How can a small protein grip a surface where oily side chains lie among charged ones? Burying the oily groups is favorable, but a charge stripped of water needs a partner. That was the problem posed to an 87-residue minibinder by a double zinc ribbon domain-containing protein from Chlamydiota. All structures here were modeled, so every effect on binding is a prediction, with nothing measured.

The target, possibly one domain of that protein: MTAFRTALNFLFPPLCFHCSAFVKERKLLCKACLEQFTLLSPGERCRVCFAPLENRKSLCGRCPAQALRLAAAFEYEGPVVSLLTAFKEGRQFALARTFAAFITAQLVALNWPIPDLILPLPLPLGSRFFVGYDSNALLAREVGRFLFRPSLSILKTGFSQELFVLRKKRKIADQTLLLIADFMTTQMTFRMAAEALKNSFSGPVFGLSVACRSEEPFPAKECR

The starting binder: MKEEIEELIKLAKKLAKKSKKSSKDAKKLMKEILKILEEADESDDLDEVIRRIVYKVGKKSLKNGKDLKPLKKFLAYFVMFFFDFDQ

Computed backbone of the complex, before any changes:
């Protein structure tokens, strides 16, 4: 035990993952960085695209009426970036359960229906050879454990990078689906996943990520 | 598990006291969380304790449409206490 633990300690000194301050054993962040780890408030965000709202609005005014509903747990900044990097590139698998707890809390705060199925967005075809690890699939599995719902990796990237396809032919009639990703870079990625599913199911689809960037709200004129 | 729950109970008591200009809702929620932690002290499934608290916190965040900062801070501490990276 000691030799095995000592071999791993060079990777995991008792330092904060964000600011490198010393931390107690078994802690990922110092207290100051942990205080920056705050869920976004759904009431301050557009109910469709999750863009920030400045006044007492409920919608940003830029989303089409039938747009896919999207949200995120955190802004992509500060300690959130450091932990997401550790999760995706540092292979810190235990963070999947940590993020899943926050995603579950945000799902409840959004008052979205509890999904029947949790579906991870696929990683690009080449990334699994270099990483050997599917962070979105692991995250979706942990969300499913919190919700008592199955997670299914039924989407894959097609031959075109703009097209997702089902891994297997499936009938998912009238089920609520939750699409999961660690980081929402564009809303188009979630929309392409929902499009790939539309011929196999008739229930509502929602997208929820660990983090988002809010600097460029979705323009209404580009929503055709 | 018992040691970790005791630390969370101490934290919840501190946050309940520091709510000087407390929302009634925030104080009430901290008392409910304390009850969950105390009832789960023995041999309960840690996943179930986490689920109950996560759901309670999420539901309270919805009720008033307002962000309760102490509640979000407690959630961060709570999640990080139970999901430490272990080697």
């Amino acid at each position: 035990m000691t030799a095995f633990r000592t071999a791993l300690n060079f990777l995991f000194p008792p330092l904060c993952f964000h600011c490198s301050a010393f931390v107690k054993e078994r802690k990922l962040l110092c207290k100051a960085c942990l205080e920056q780890f705050t869920l976004l408030s759904p009431g301050e965000r557009c109910r469709v695209c999750f863009a920030p709202l400045e006044n007492r609005k409920s919608l940003c005014g830029r989303c089409p009426a039938q747009a896919l509903r999207l949200a995120a747990a955190f802004e992509y900044e500060g300690p959130v970036v450091s932990l997401l990097t550790a999760f995706k590139e540092g292979r810190q698998f235990a963070l999947a359960r940590t993020f899943a707890a926050f995603i579950t809390a945000q799902l409840v705060a959004l008052n979205w229906p509890i999904p029947d199925l949790i579906l991870p967005l696929p990683l690009p075809l080449g990334s699994r050879f270099f990483v050997g690890y599917d962070s979105n699939a692991l995250l979706a599995r942990e969300v499913g454990r919190f919700l008592f719902r199955p997670s299914l990796s039924i989407l894959k990237t097609g031959f075109s990078q703009e097209l997702f396809v089902l891994r297997k032919k499936r009938k998912i009639a009238d089920q609520t689906l939750l699409l999961i990703a660690d980081f929402m870079t564009t809303q188009m990625t979630f929309r392409m996943a929902a499009e790939a599913l539309k011929n196999s199911f008739s229930g509502p689809v929602f997208g929820l990520s660990v983090a988002c960037r809010s600097e460029e709200p979705f323009p209404a004129k580009e929503c055709r | 598990m018992k040691e970790e729950i005791e630390e969370l109970i101490k934290l919840a008591k501190k946050l309940a006291k520091k709510s000087k200009k407390s929302s009634k809702d925030a104080k009430k929620l901290m008392k409910e969380i304390l009850k969950i932690l105390e009832e789960a002290d023995e041999s309960d499934d840690l996943d179930e304790v986490i689920r109950r608290i996560v759901y309670k916190v999420g539901k309270k965040s919805l009720k008033n449409g307002k962000d309760l900062k102490p509640l979000k801070k407690f959630l961060a501490y709570f999640v990080m206490f139970f999901f430490d990276f272990d080697q």

The binder's third and fourth helices lay across a hydrophobic patch around the target's Leu34, Ala101 and Phe102, bordered by Lys27, Arg97 and Arg145. Each variant was built on the best design so far, the incumbent, and compared with it.

## Variant 1

D47A/S61I/K72Y was predicted to make binding much weaker. No reliable pose emerged. The binder's Asp47 had formed salt bridges with target Arg97 and Arg145, and its Lys72 had hydrogen-bonded to target Ser41 and the Leu39 backbone. Removing those polar anchors plausibly hurt.

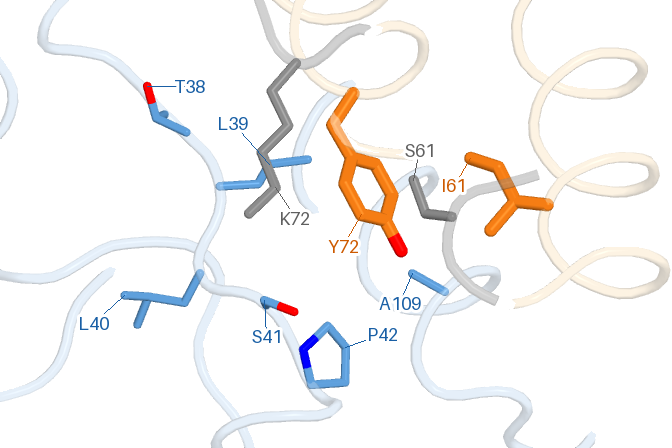
K72Y and S61I near target Leu39, Ser41 and Ala109, with old side chains gray, new ones orange and target residues blue. These views use one predicted model apiece and draw its polar contacts as dashes; a bond that most other predictions lack is treated as absent in the text.

## Variant 2

With L62N/V79A on the binder, predicted binding went down, again without a dependable pose. Leu62 had rested against target Ala109 and Asn111, and Val79 against target Thr98, Ala101 and Phe102. Both mutations removed hydrophobic surface, and either could have been responsible.

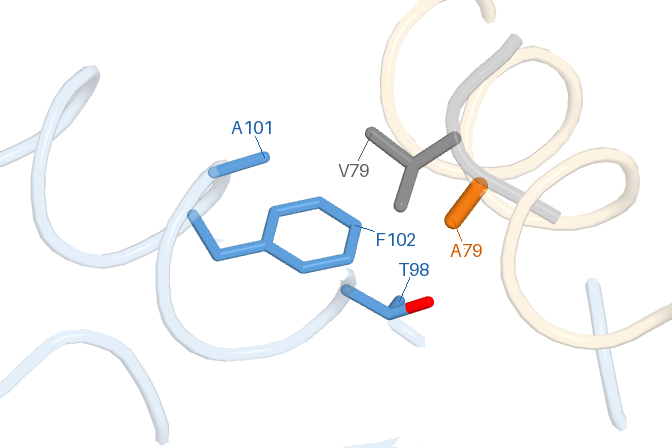
V79A beside target Thr98, Ala101 and Phe102.

## Variant 3

S61I/A76V/D84E gave a better predicted binder and became the incumbent. Ile61 packed against target Ala109, which serine had only grazed. Val76 extended alanine's contact with target Leu34 to Phe37 and Phe102, probably filling spare room. Glu84 kept the salt bridge to target Lys27 but gave up Arg26. S61I alone therefore seemed unlikely to explain variant 1.

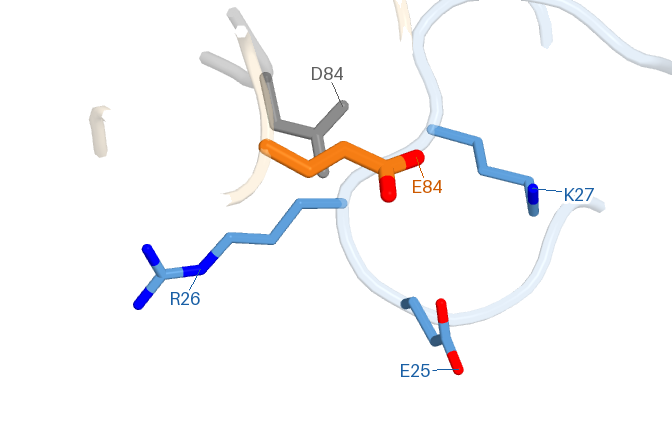
D84E beside target Arg26 and Lys27.

## Variant 4

The model said L62R/F83Y strengthened the interface, and both mutations were kept. Arg62 preserved leucine's packing on target Ala109 and Asn111 and added a hydrogen bond to Asn111, suiting this partly polar edge. The binder's Phe83 had contacted target Leu28 and Ala94, whereas tyrosine only brushed Thr98. That pointed toward the arginine, though no variant isolated it.

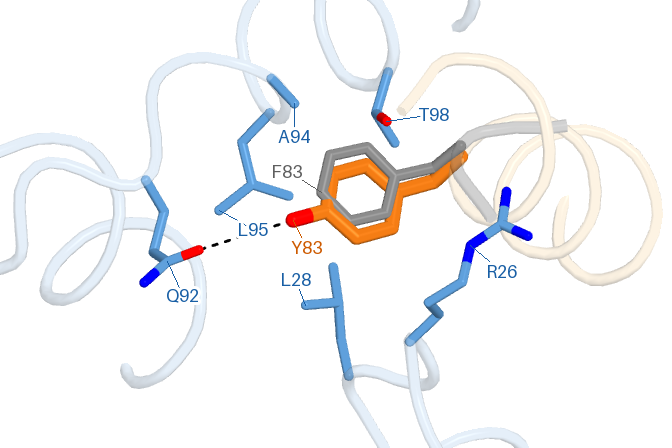
F83Y among target Leu28, Ala94 and Thr98.

## Variant 5

Next came R62E/Y83M/F85Y, predicted to bind about as strongly as the incumbent, which stayed. Glu62 retained the packing but lost the hydrogen bond to target Asn111, while Met83 settled against target Arg97 and Thr98. Either ring at binder position 85 scarcely reached target Arg26. Loss and gain may have canceled.

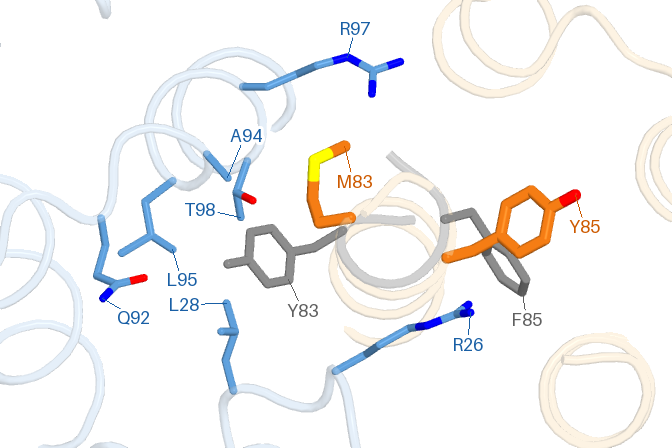
Y83M and F85Y near target Arg26, Arg97 and Thr98.

## Variant 6

On this prediction, D47R/R51E would make binding far weaker. Arg47 found a salt bridge with target Glu142, but put positive charge beside target Arg97 and Arg145, aspartate's former partners. Glu51 still touched target Phe146, yet lost arginine's hydrogen bond to its backbone and the packing on Phe148. Repulsion and lost contacts probably both mattered.

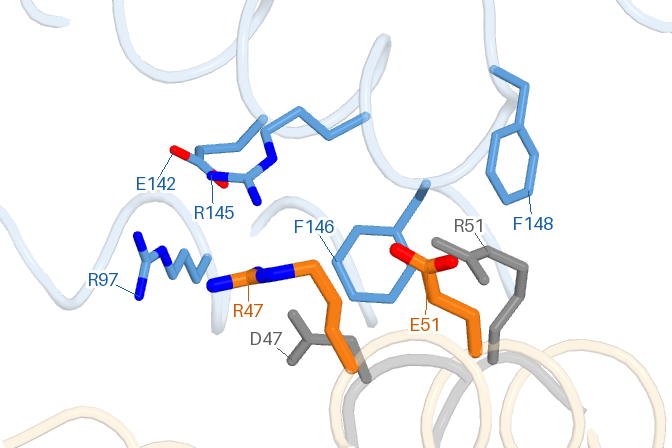
D47R and R51E near target Arg97, Glu142, Arg145, Phe146 and Phe148.

## Variant 7

V54Y/R62Y/Y83Q sent predicted binding sharply down, leaving no trustworthy pose. The binder's Val54 had fitted against target Ala101, Thr104 and Ala105, where a tyrosine ring may have been too large. The variant also gave up Arg62, which had hydrogen-bonded to target Asn111.

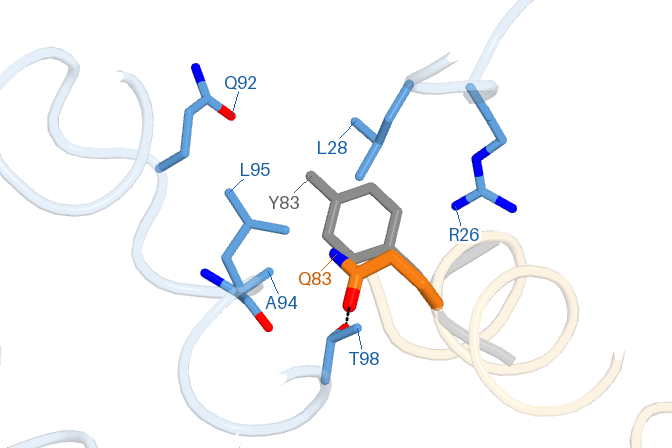
Y83Q near target Leu28, Ala94 and Thr98.

## Variant 8

R62K/K73H/V76L made a much worse binder in the prediction. Lys62 held no steady contact, so positive charge alone apparently could not replace arginine. His73 touched target Glu35 without lysine's hydrogen bond to its backbone. Leu76 added target Leu34 to valine's contacts, but the binder's Met80 lost Leu34 and its Tyr77 lost a hydrogen bond to Glu35, perhaps through crowding.

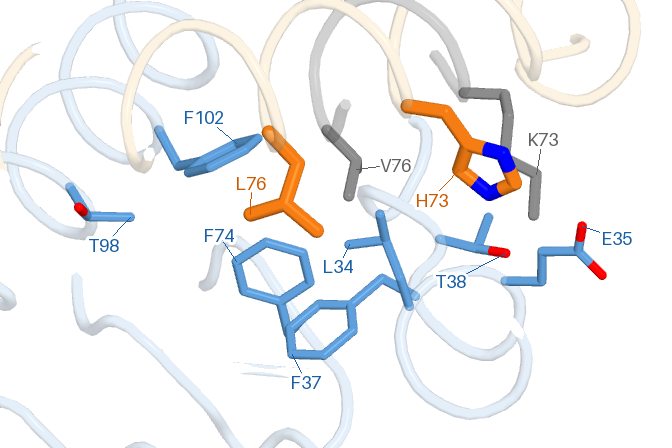
V76L and K73H beside target Leu34, Glu35, Phe37 and Phe102.

## Variant 9

According to the model, R51W/V54Y/V79H greatly weakened the interface, and no pose was convincing. Arg51 had lain against target Phe146 and Phe148. The binder's two valines had flanked target Ala101, and rings in their place could have propped the helices apart.

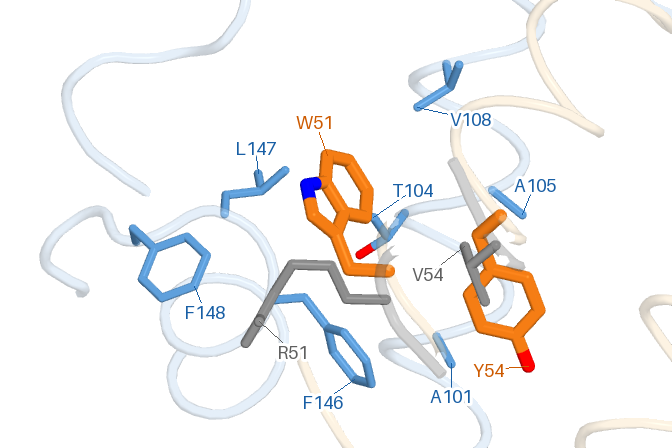
R51W and V54Y near target Ala101, Ala105, Phe146 and Phe148.

## Variant 10

M80F/F85L/D86N was predicted to bind more strongly than the incumbent and replaced it. Phe80 kept methionine's contacts with target Leu34, Leu83 and Phe102, and exchanged Leu28 for Phe37 and Thr98. Leu85 remained marginal, and Asn86 surrendered aspartate's salt bridge to target Arg97. An aromatic ring filling a hydrophobic pocket was the likeliest explanation.

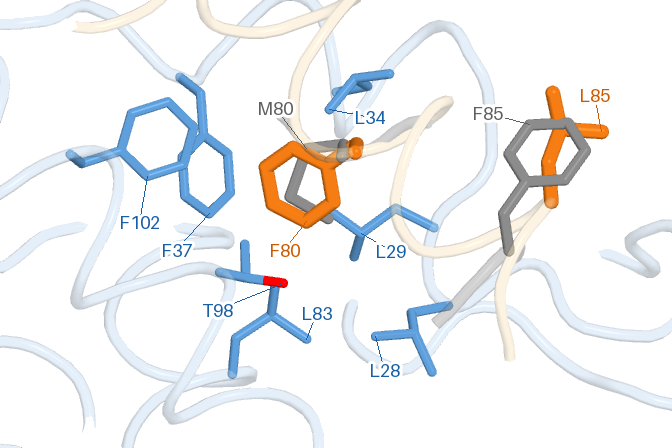
M80F and F85L, with target Leu34, Phe37, Leu83 and Phe102.

## Variant 11

I61L/K72F/V76L would, by the prediction, weaken binding severely. Leu61 added contact with target Leu39, and Leu76 with target Leu34. Phe72 still packed on Leu39 but could not make lysine's hydrogen bonds to that backbone and to target Ser41. Extra oily contact apparently did not repay them, although Leu76, shared with variant 8, was also suspect.

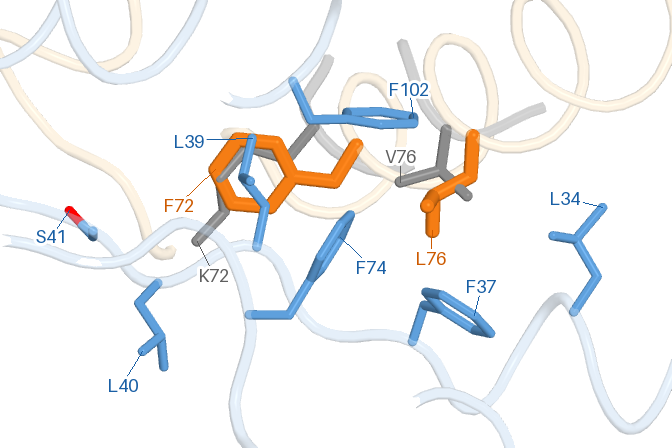
V76L and K72F near target Leu34, Leu39, Ser41 and Phe102.

## Variant 12

With Y55I/G58A/K73R/Y77E, predicted binding went up, giving a new incumbent. Ala58 packed on target Ala105 and Val108, which glycine had hardly reached. Arg73 kept lysine's hydrogen bonds to the target backbone at Glu35 and Phe37 and added Leu34, as its branched, donor-rich tip allows.

Meanwhile, Ile55 and Glu77 largely abandoned the tyrosines' contacts, with target Thr104 and Val108 and with target Leu34 and Glu35, respectively. Those rings seemed dispensable in this combination.

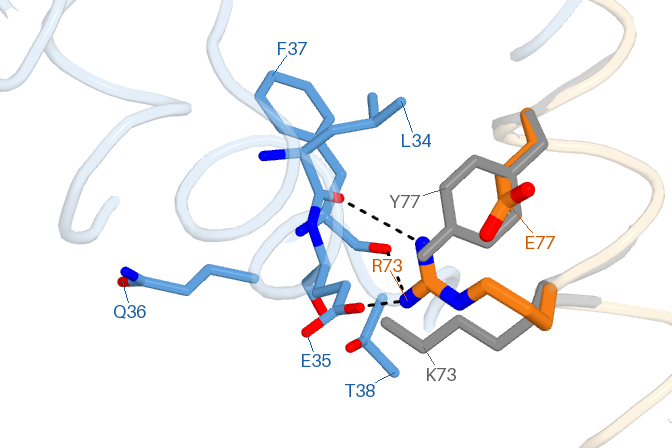
K73R and Y77E beside target Leu34, Glu35 and Phe37.

## Variant 13

D47W/R62F/L75T/E84K yielded a far poorer predicted binder. Trp47 traded the salt bridge to target Arg145 for packing. Phe62 lost arginine's hydrogen bonds to target Asn111 and the Val108 backbone. Lys84 forfeited glutamate's salt bridge to target Lys27 and hydrogen bond to the Leu28 backbone. Thr75's contact with target Leu39 evidently could not offset these polar losses.

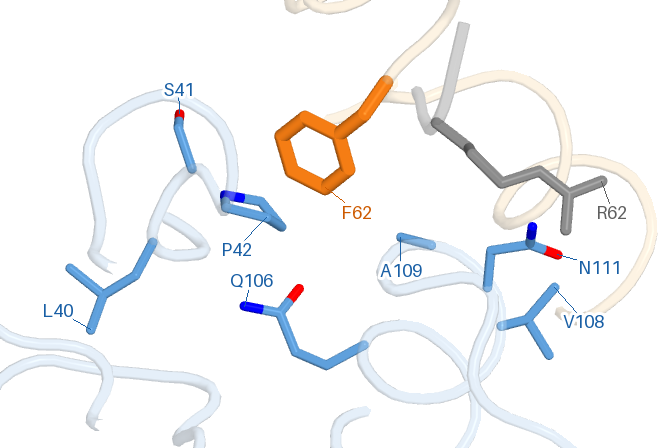
R62F beside target Val108, Ala109 and Asn111.

## Variant 14

The model had R51W/R62I/L75M/V79W weakening the interface drastically, with no credible pose. Tryptophan at binder position 79 probably overfilled valine's space against target Thr98, Ala101 and Phe102. The side-chain hydrogen bonds of Arg62 were also impossible for isoleucine, so the cause remained uncertain.

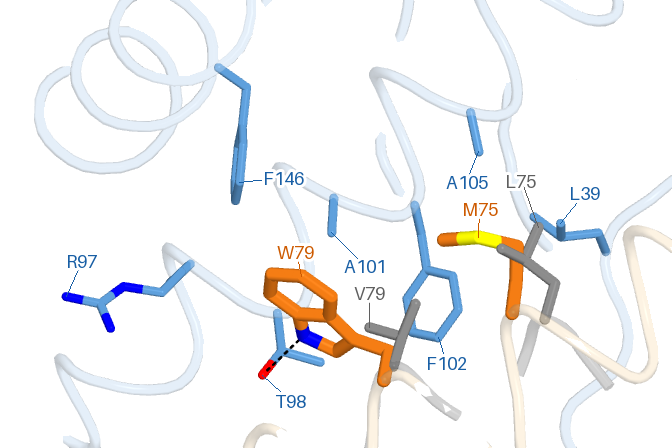
V79W and L75M near target Leu39, Ala101 and Phe102.

## Variant 15

K14R/A26G/F78L was expected from modeling to bind more weakly than the incumbent. None of these binder positions touched the target steadily, before or after, so their contacts offered no explanation. Elsewhere, the binder's Ile50 and Val54 lost target Phe146, perhaps reflecting a shift in its fold.

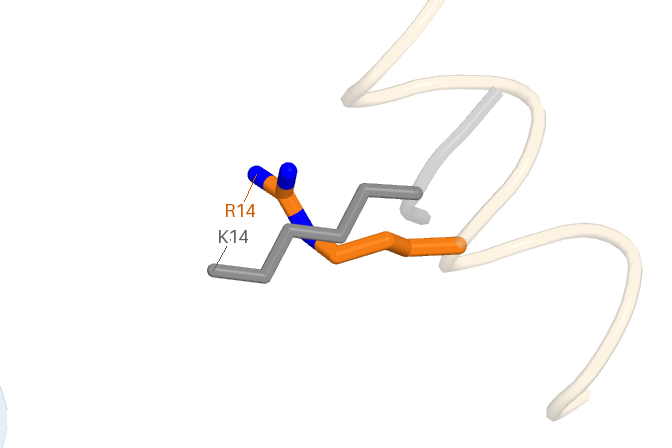
K14R, with no target residue near enough to draw.

## Variant 16

On this prediction, E48V/R62W/F80Y/E84V would make binding much weaker. Val48 lost only a glancing contact. Trp62 left arginine's partners for target Pro42 and Gly43, and Val84 lost the salt bridge to target Lys27. Tyr80 hydrogen-bonded to the target backbone at Leu28 and Leu29 but kept only Leu34 of phenylalanine's pocket, suggesting that the hydroxyl drew the ring away.

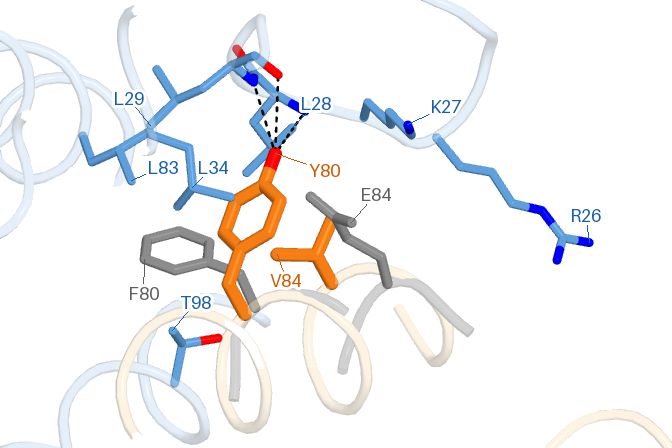
F80Y and E84V near target Lys27, Leu28, Leu29 and Leu34.

## Variant 17

With R51H/A58S/Y83E/E84K on the binder, predicted binding fell steeply. His51 lost target Phe148, while Ser58 retained alanine's contacts. Glu83 gave up the packing tyrosine had by then acquired on target Arg97 and Thr98. Lys84 again broke the pairing with target Lys27, a plausible cost shared with variant 13.

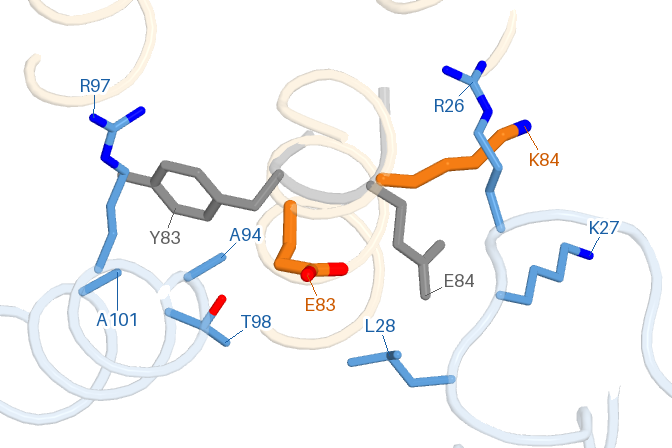
Y83E and E84K near target Lys27, Arg97 and Thr98.

## What the predictions favored

The overall best was variant 12, which also carried the mutations of variants 3, 4 and 10. It had a confidently modeled interface and was predicted to bind far better than the start.

Its sequence: MKEEIEELIKLAKKLAKKSKKSSKDAKKLMKEILKILEEADESDDLDEVIRRIVIKVAKKIRKNGKDLKPLKRFLVEFVFFFYELNQ

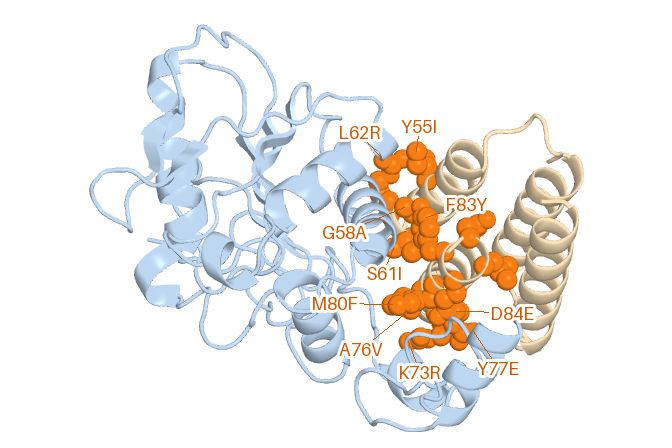
The final complex, with target pale blue, binder pale orange and side chains changed from the start as orange spheres.

Because mutations always came in groups, single-position preferences remained inferences. In the center, the predictions favored compact hydrophobic binder residues, Val54, Ala58, Val76 and Val79, against the target helix running from Thr98 to Val108. They favored a larger side chain, Phe80, in the pocket lined by target Leu34, Phe37, Leu83 and Phe102, with the binder's Ile50 and Arg51 covering target Phe146.

Around the rim, they favored acids at binder positions 47 and 84, facing target Arg145 and Lys27. Long hydrogen-bond donors suited the rest: Arg62 at target Asn111, Lys72 at target Leu39 and Ser41, and Arg73 along the target backbone near Glu35, although position 62 tolerated glutamate in one combination.

The predictions argued against rings at binder positions 54 and 79, leucine at 76, positive charge at 47 or 84, and trading the rim's hydrogen bonds for hydrophobic bulk.